Engineer: The surface this minibinder covers on nucleoside diphosphate kinase is mostly helices and loops, with hydrophobic patches among charged residues.

The target is: METTLILLKPDCITKGRAGEVIKRFEAAGLKIRGVKMIALSEVVLKEHYAHIASKPFFPEVQSFMQGSPVIALALEGENAIGQVRDLLGPTDSKKAAPGTIRGDFGVDVMVNVVHASDSPENAKLELARFFKDGEIFDYARV

The starting binder is: GRSFFDAIVDKYPDEQLRQMLAEFREMLREAAKDPAALGINSRDFREAAEVFVEVLERRLAENQ

The predicted pose of the binder on its target:
């Protein structure tokens, strides 16, 4: 079983899409192992977006990601990383097909509803960034 | 409609946009040689960087 990190981005939260997005993950058979609503700090954002943290436009990225609280999810499935990314569609919402989360609700490559881990290595790092020991639960889903 | 990147490029003079374009082209060239060079979320970053380069190129061509 594989666990991936999800962030429901501020556009997801402020447009009232969180319930529908979570529903689609569960309908696909993914198991929720952790849920947190959090206000992203500058420190966490600089770690998460380390590759652009020094760029002059980073304040715009930070302002967007701090536009509301976000919801972090730990989702488990046999191929959770790939399955979540398939449900989302391409990173650029303008290229995402109807029926995918980004195709139905996204705007562009940044305002794209959901962040999802893109590899097992990154999922491990991102889960540790957002969840402490005891915040990810093991239980049977029926 | 106007994208997140369209809003960014509106805030900067063409000289700074040319510098950003050069920097992002170089980052994409380095990532083509070594995908790990981009670090965490490198696949999403590559896709976003490609879109940003397209937006920069379009904006600079329109301003000529």
């Amino acid at each position: 079983m594989e666990t991936t990190l999800i962030l429901l981005k501020p556009d997801c939260i402020t447009k009232g899409r969180a319930g529908e997005v979570i529903k689609r993950f569960e309908a696909a058979g993914l198991k929720i192992r952790g849920v947190k609503m959090i206000a992203l700090s500058e420190v966490v954002l600089k770690e998460h977006y380390a590759h652009i943290a020094s760029k002059p436009f980073f304040p715009e990225v930070q302002s967007f990601m701090q536009g509301s609280p976000v919801i972090a999810l730990a989702l488990e499935g046999e191929n959770a990383i790939g399955q979540v990314r398939d449900l989302l569609g391409p990173t650029d919402s303008k290229k995402a097909a109807p029926g995918t989360i980004r195709g139905d609700f996204g705007v562009d490559v940044m305002v794209n509803v959901v962040h999802a881990s893109d590899s097992p290595e990154n999922a491990k790092l991102e889960l540790a960034r957002f969840f402490k020991d005891g915040e990810i639960f093991d239980y049977a889903r029926v | 409609g106007r994208s997140f990147f369209d809003a960014i490029v509106d805030k900067y003079p063409d000289e700074q946009l040319r510098q950003m374009l050069a920097e992002f082209r170089e980052m994409l060239r380095e990532a083509a040689k070594d995908p790990a060079a981009l670090g965490i979320n490198s696949r999403d970053f590559r896709e976003a960087a490609e879109v940003f380069v397209e937006v920069l190129e379009r904006r600079l061509a329109e301003n000529q």

Analyst: All structures and outcomes here come from computation, not experiment. Positions refer to the binder, while residues written like F57 are the target's unless called the binder's. Each design is built on and compared with the running best, initially the starting binder.

Engineer: What happens with E to V at position 23 and F to T at position 52? The glutamate forms a salt bridge with K55, and the phenylalanine rests on F57.

Analyst: A large predicted loss. Valine meets P56 and F57, but the salt bridge goes and threonine makes no lasting contact. Losing both a charge pair and an aromatic contact probably outweighs the new packing.

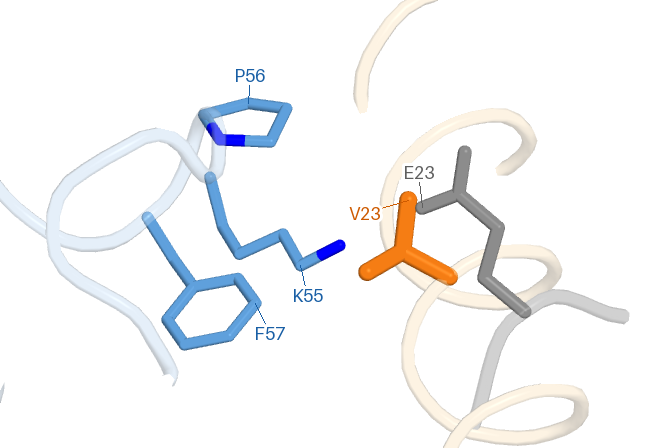
E to V at position 23 near K55, P56 and F57, with the old side chain gray, the new orange and target residues blue. Here and below, any dashes link polar atoms that lie close in one sampled model; only those that persist from model to model count as bonds in the text.

Engineer: And S to Y at position 3, F to M at position 4 and E to I at position 23? Serine touches D108 and glutamate pairs with K55. Phenylalanine nestles among E60, V61, F64, M110 and V111, its backbone hydrogen-bonded to D108.

Analyst: This design comes out far behind in the prediction. Its placement is too uncertain for contacts to explain why.

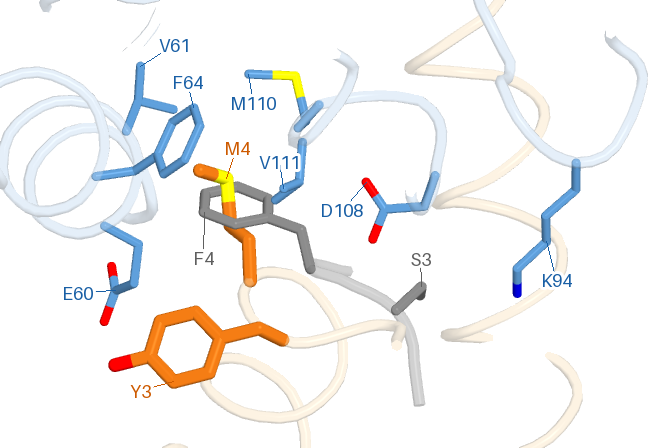
F to M at position 4 and S to Y at position 3, with E60, V61, F64, D108 and M110.

Engineer: What about F to D at position 4, in that same pocket, with D to E at position 44, where aspartate pairs with R85 and hydrogen-bonds to T91?

Analyst: It is predicted to bind far worse, with no reliable placement. A charge in a largely hydrophobic pocket is plausibly costly, though neither substitution is isolated.

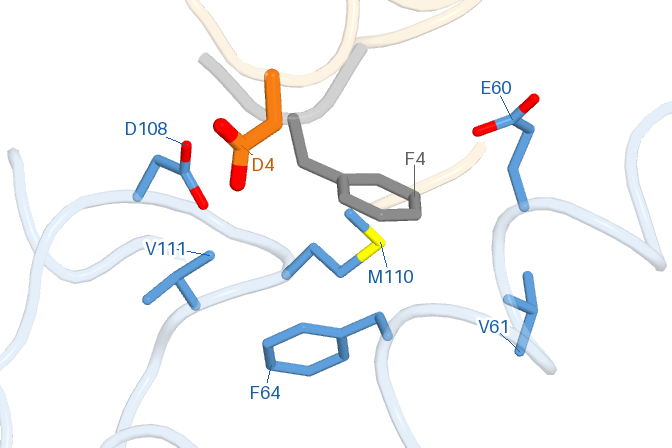
F to D at position 4, with E60, V61, F64, D108, M110 and V111.

Engineer: Take F to K at position 4, F to M at position 24 and I to Q at position 40. The old residues contact the pocket, F57 and L125, respectively.

Analyst: The design underperforms in silico. Methionine keeps F57 and glutamine hydrogen-bonds to E126 and R129, but lysine loses V61, F64 and the backbone bond to D108. It probably fills the pocket less well than a ring.

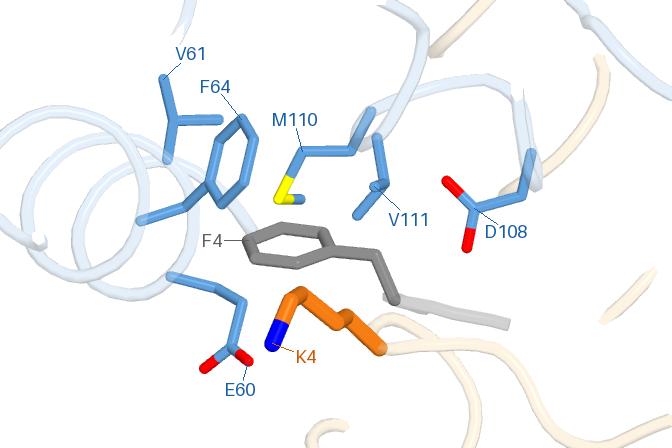
F to K at position 4, with E60, V61, F64, D108, M110 and V111.

Engineer: How about I to Y at position 40 and R to I at position 43? Isoleucine touches L125, while arginine lies near the like-charged R85 and bonds through its backbone to D118.

Analyst: The prediction hardly moves. Tyrosine lies against H51, and the backbone bond survives. Any relief from R85 may be offset by the binder's D44 now approaching the like-charged D118.

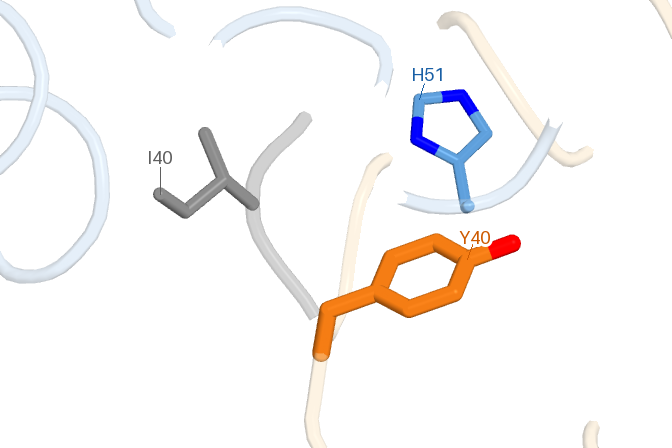
I to Y at position 40 beside H51, with the old binder overlaid on the new pose.

Engineer: Consider S to W at position 3, I to H at position 8 and K to G at position 11. Serine touches D108; in the first helix, isoleucine meets F57 and E60, and lysine pairs with E60.

Analyst: These are predicted to be very harmful. No dependable pose emerges, so the cause is unclear, though glycine cannot form the salt bridge and may loosen the helix.

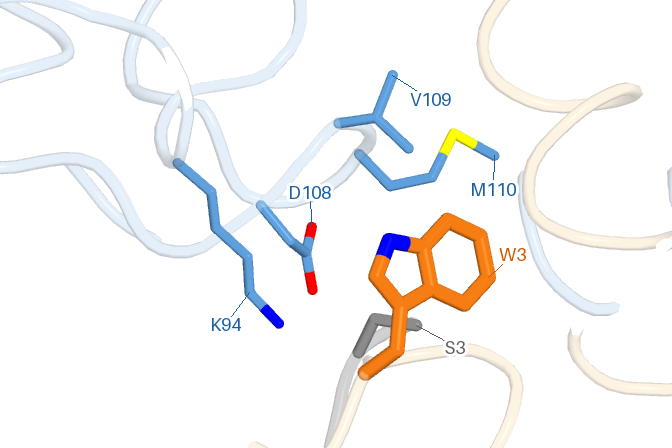
S to W at position 3, with K94, D108, V109 and M110.

Engineer: And S to N at position 42 with R to V at position 43? Both old residues make backbone hydrogen bonds to D118.

Analyst: The pair is predicted to be harmless, without a gain. Asparagine only grazes D118, while valine keeps its bond, suggesting that the bond from position 42 is dispensable.

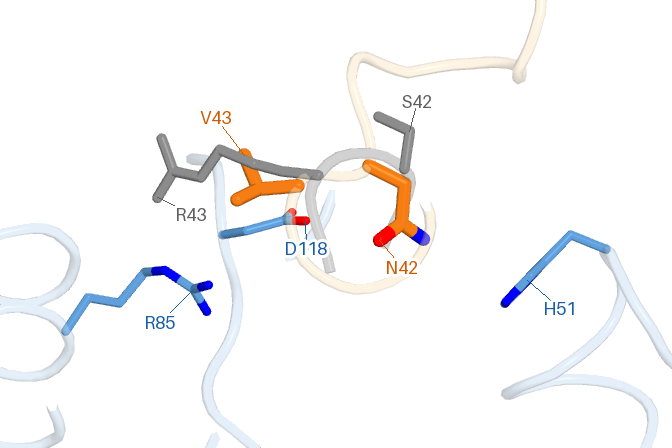
R to V at position 43 and S to N at position 42, with H51, R85 and D118.

Engineer: What of I to L at position 40 and R to P at position 43? Isoleucine rests on L125, arginine on R85 and D118.

Analyst: The design comes out level in the prediction. Leucine finds no lasting partner, and proline touches D118 without the backbone bond, so the lost contacts probably contribute little.

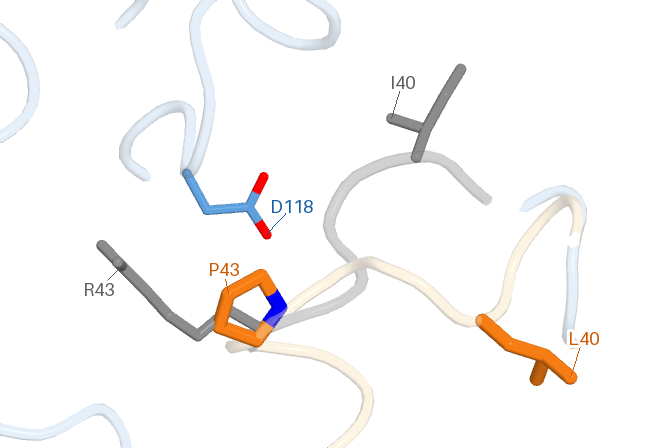
I to L at position 40 and R to P at position 43 near D118, with the old binder overlaid.

Engineer: Suppose F to Y at position 24, I to F at position 40 and F to P at position 45. The first two touch F57 and L125, respectively, and the third sits against H51 and I52.

Analyst: That brings a predicted loss. Tyrosine spans K55, P56 and F57, and the new phenylalanine brushes H51, but proline gives up I52. It may also disturb the third helix.

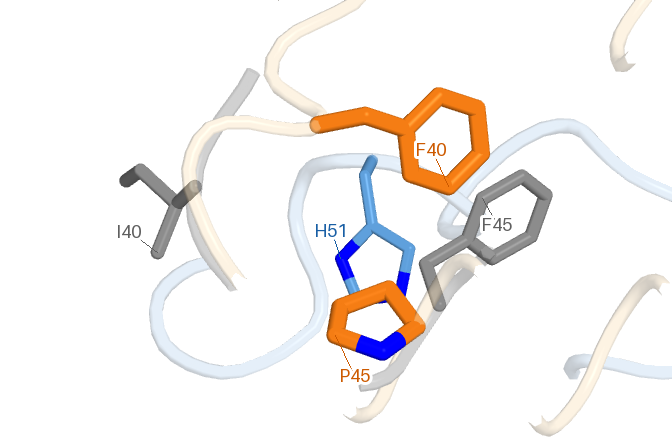
I to F at position 40 and F to P at position 45 near H51, with the old binder overlaid.

Engineer: What about M to I at position 20 and R to G at position 43? Methionine lies on F57, arginine on R85 and D118.

Analyst: There is essentially no predicted change. Isoleucine keeps F57 and glycine keeps the backbone bond to D118, so the arginine side chain seems unnecessary.

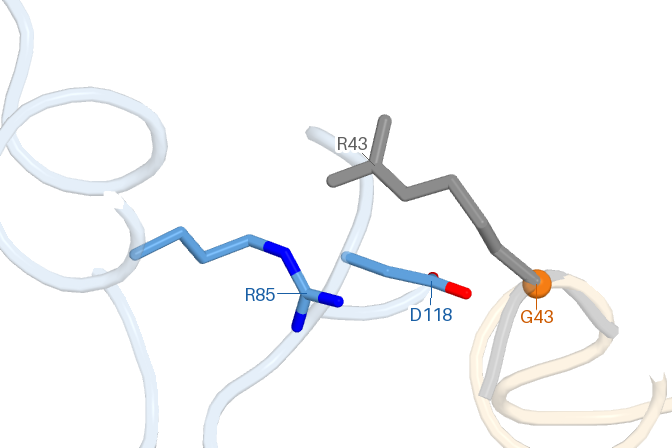
R to G at position 43, with R85 and D118.

Engineer: And N to I at position 41 with R to N at position 43? The loop asparagine hydrogen-bonds to E126, and arginine's backbone to D118.

Analyst: It ties with the running best in silico. The D118 bond stays, while isoleucine makes no stable contact, suggesting the E126 bond adds little.

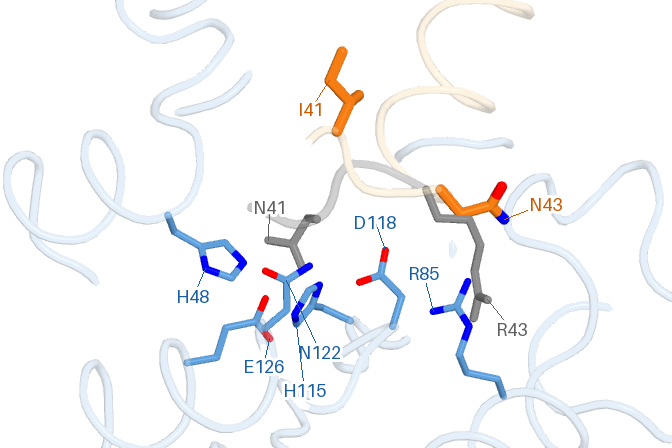
R to N at position 43 and N to I at position 41, with R85, D118, N122 and E126.

Engineer: Take Y to F at position 12 and M to I at position 20. The loop tyrosine hydrogen-bonds to E60 and the backbone of P56, and methionine touches F57.

Analyst: This design outperforms in silico and becomes the running best. Both new residues press against P56 and F57. That nonpolar patch seems to favor hydrophobic cover over the hydroxyl's bonds, though the credit belongs to the pair.

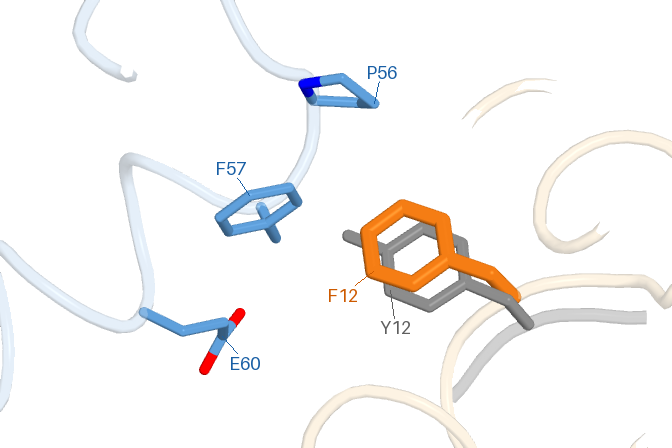
Y to F at position 12, with P56, F57 and E60.

Engineer: How about K to T at position 11, I to R at position 20 and I to M at position 40? Lysine pairs with E60, position 20 covers P56 and F57, and position 40 now rests on H51.

Analyst: It is predicted to bind much worse. Threonine only skims E60, and methionine H51. Arginine keeps P56, but both it and the binder's F12 lose F57, and the salt bridges to E60 and K55 vanish. Less cover and fewer charge pairs probably both hurt.

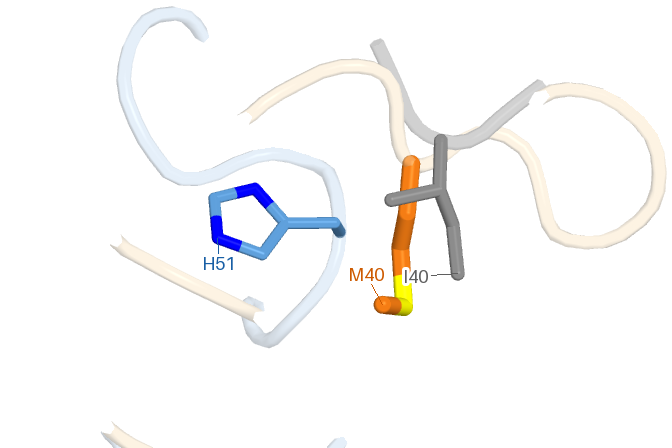
I to M at position 40 beside H51.

Engineer: What of Q to E at position 16 and N to G at position 41? Glutamine has no regular partner, and asparagine now just grazes D118.

Analyst: The predicted effect is neutral. Glutamate brushes P56, and glycine D118 and N122. Both positions appear peripheral.

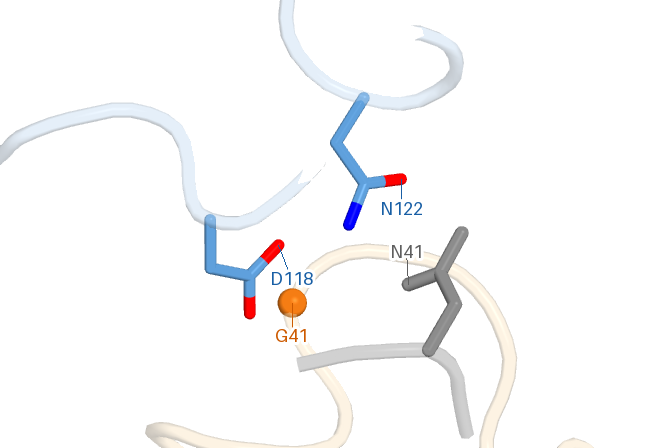
N to G at position 41 near D118 and N122, with the old binder overlaid.

Engineer: Consider S to D at position 3, I to L at position 8 and F to V at position 24. Serine touches D108, isoleucine F57 and E60, and phenylalanine F57.

Analyst: A predicted gain, and all three carry forward into the running best. Leucine and valine keep those contacts, and aspartate adds a salt bridge to K94. That may outweigh its closeness to D108 and the lost bridge from position 23 to K55, but no substitution is isolated.

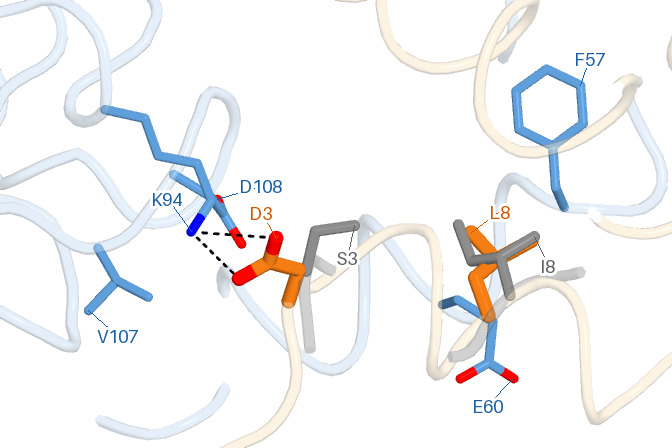
S to D at position 3 and I to L at position 8, with F57, E60, K94 and D108.

Engineer: And D to T at position 3 with E to D at position 23? Aspartate pairs with K94 beside D108, while glutamate now scarcely reaches K55 and P56.

Analyst: The prediction stays about the same. Threonine touches D108, and the new aspartate grazes K55. Losing the K94 bridge may be balanced by removing repulsion from D108.

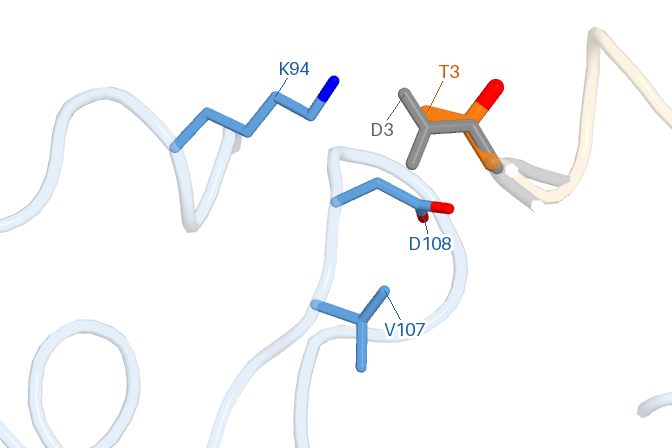
D to T at position 3, with K94, V107 and D108.

Engineer: What about L to E at position 8 and R to G at position 43? Leucine lies against F57 and E60, and arginine's backbone bonds to D118.

Analyst: The design underperforms badly in silico. Glutamate keeps both contacts but puts a negative charge beside E60, the binder's F12 loses F57, and glycine only skims D118. Since glycine is tolerated in an earlier design, glutamate is the likelier cause.

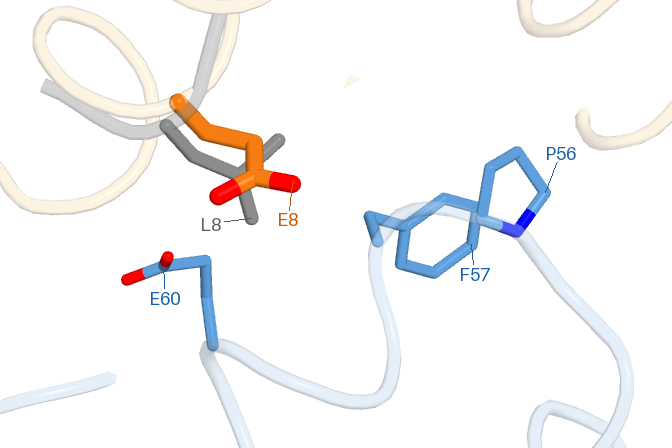
L to E at position 8, with P56, F57 and E60.

Engineer: Which design is best overall?

Analyst: The one combining S to D at position 3, I to L at position 8, Y to F at position 12, M to I at position 20 and F to V at position 24. It is predicted to bind far better than the start, with a confidently modelled interface.

Its sequence is: GRDFFDALVDKFPDEQLRQILAEVREMLREAAKDPAALGINSRDFREAAEVFVEVLERRLAENQ

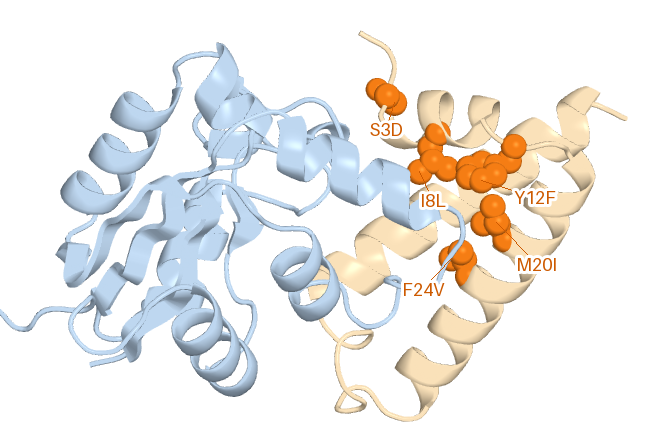
The final complex, with the target pale blue, the binder pale orange and side chains that differ from the start as orange spheres.

Engineer: So what does this target want from a binder?

Analyst: The predictions favor phenylalanine at position 4, against V61, F64 and M110, and hydrophobic side chains at positions 8, 12, 20, 24 and 52 around F57. The best design also keeps lysine at 11 for E60, aspartate at 44 for R85 and phenylalanine at 45 for I52. Position 3 accepts aspartate or threonine, and positions 40 to 43 tolerate variety.

Because the substitutions come in groups, the warnings are inferences. The predictions disfavor charges at positions 4, 8 and 20, bulky rings at 3, proline at 45, and giving up the lysine at 11 or the ring at 52.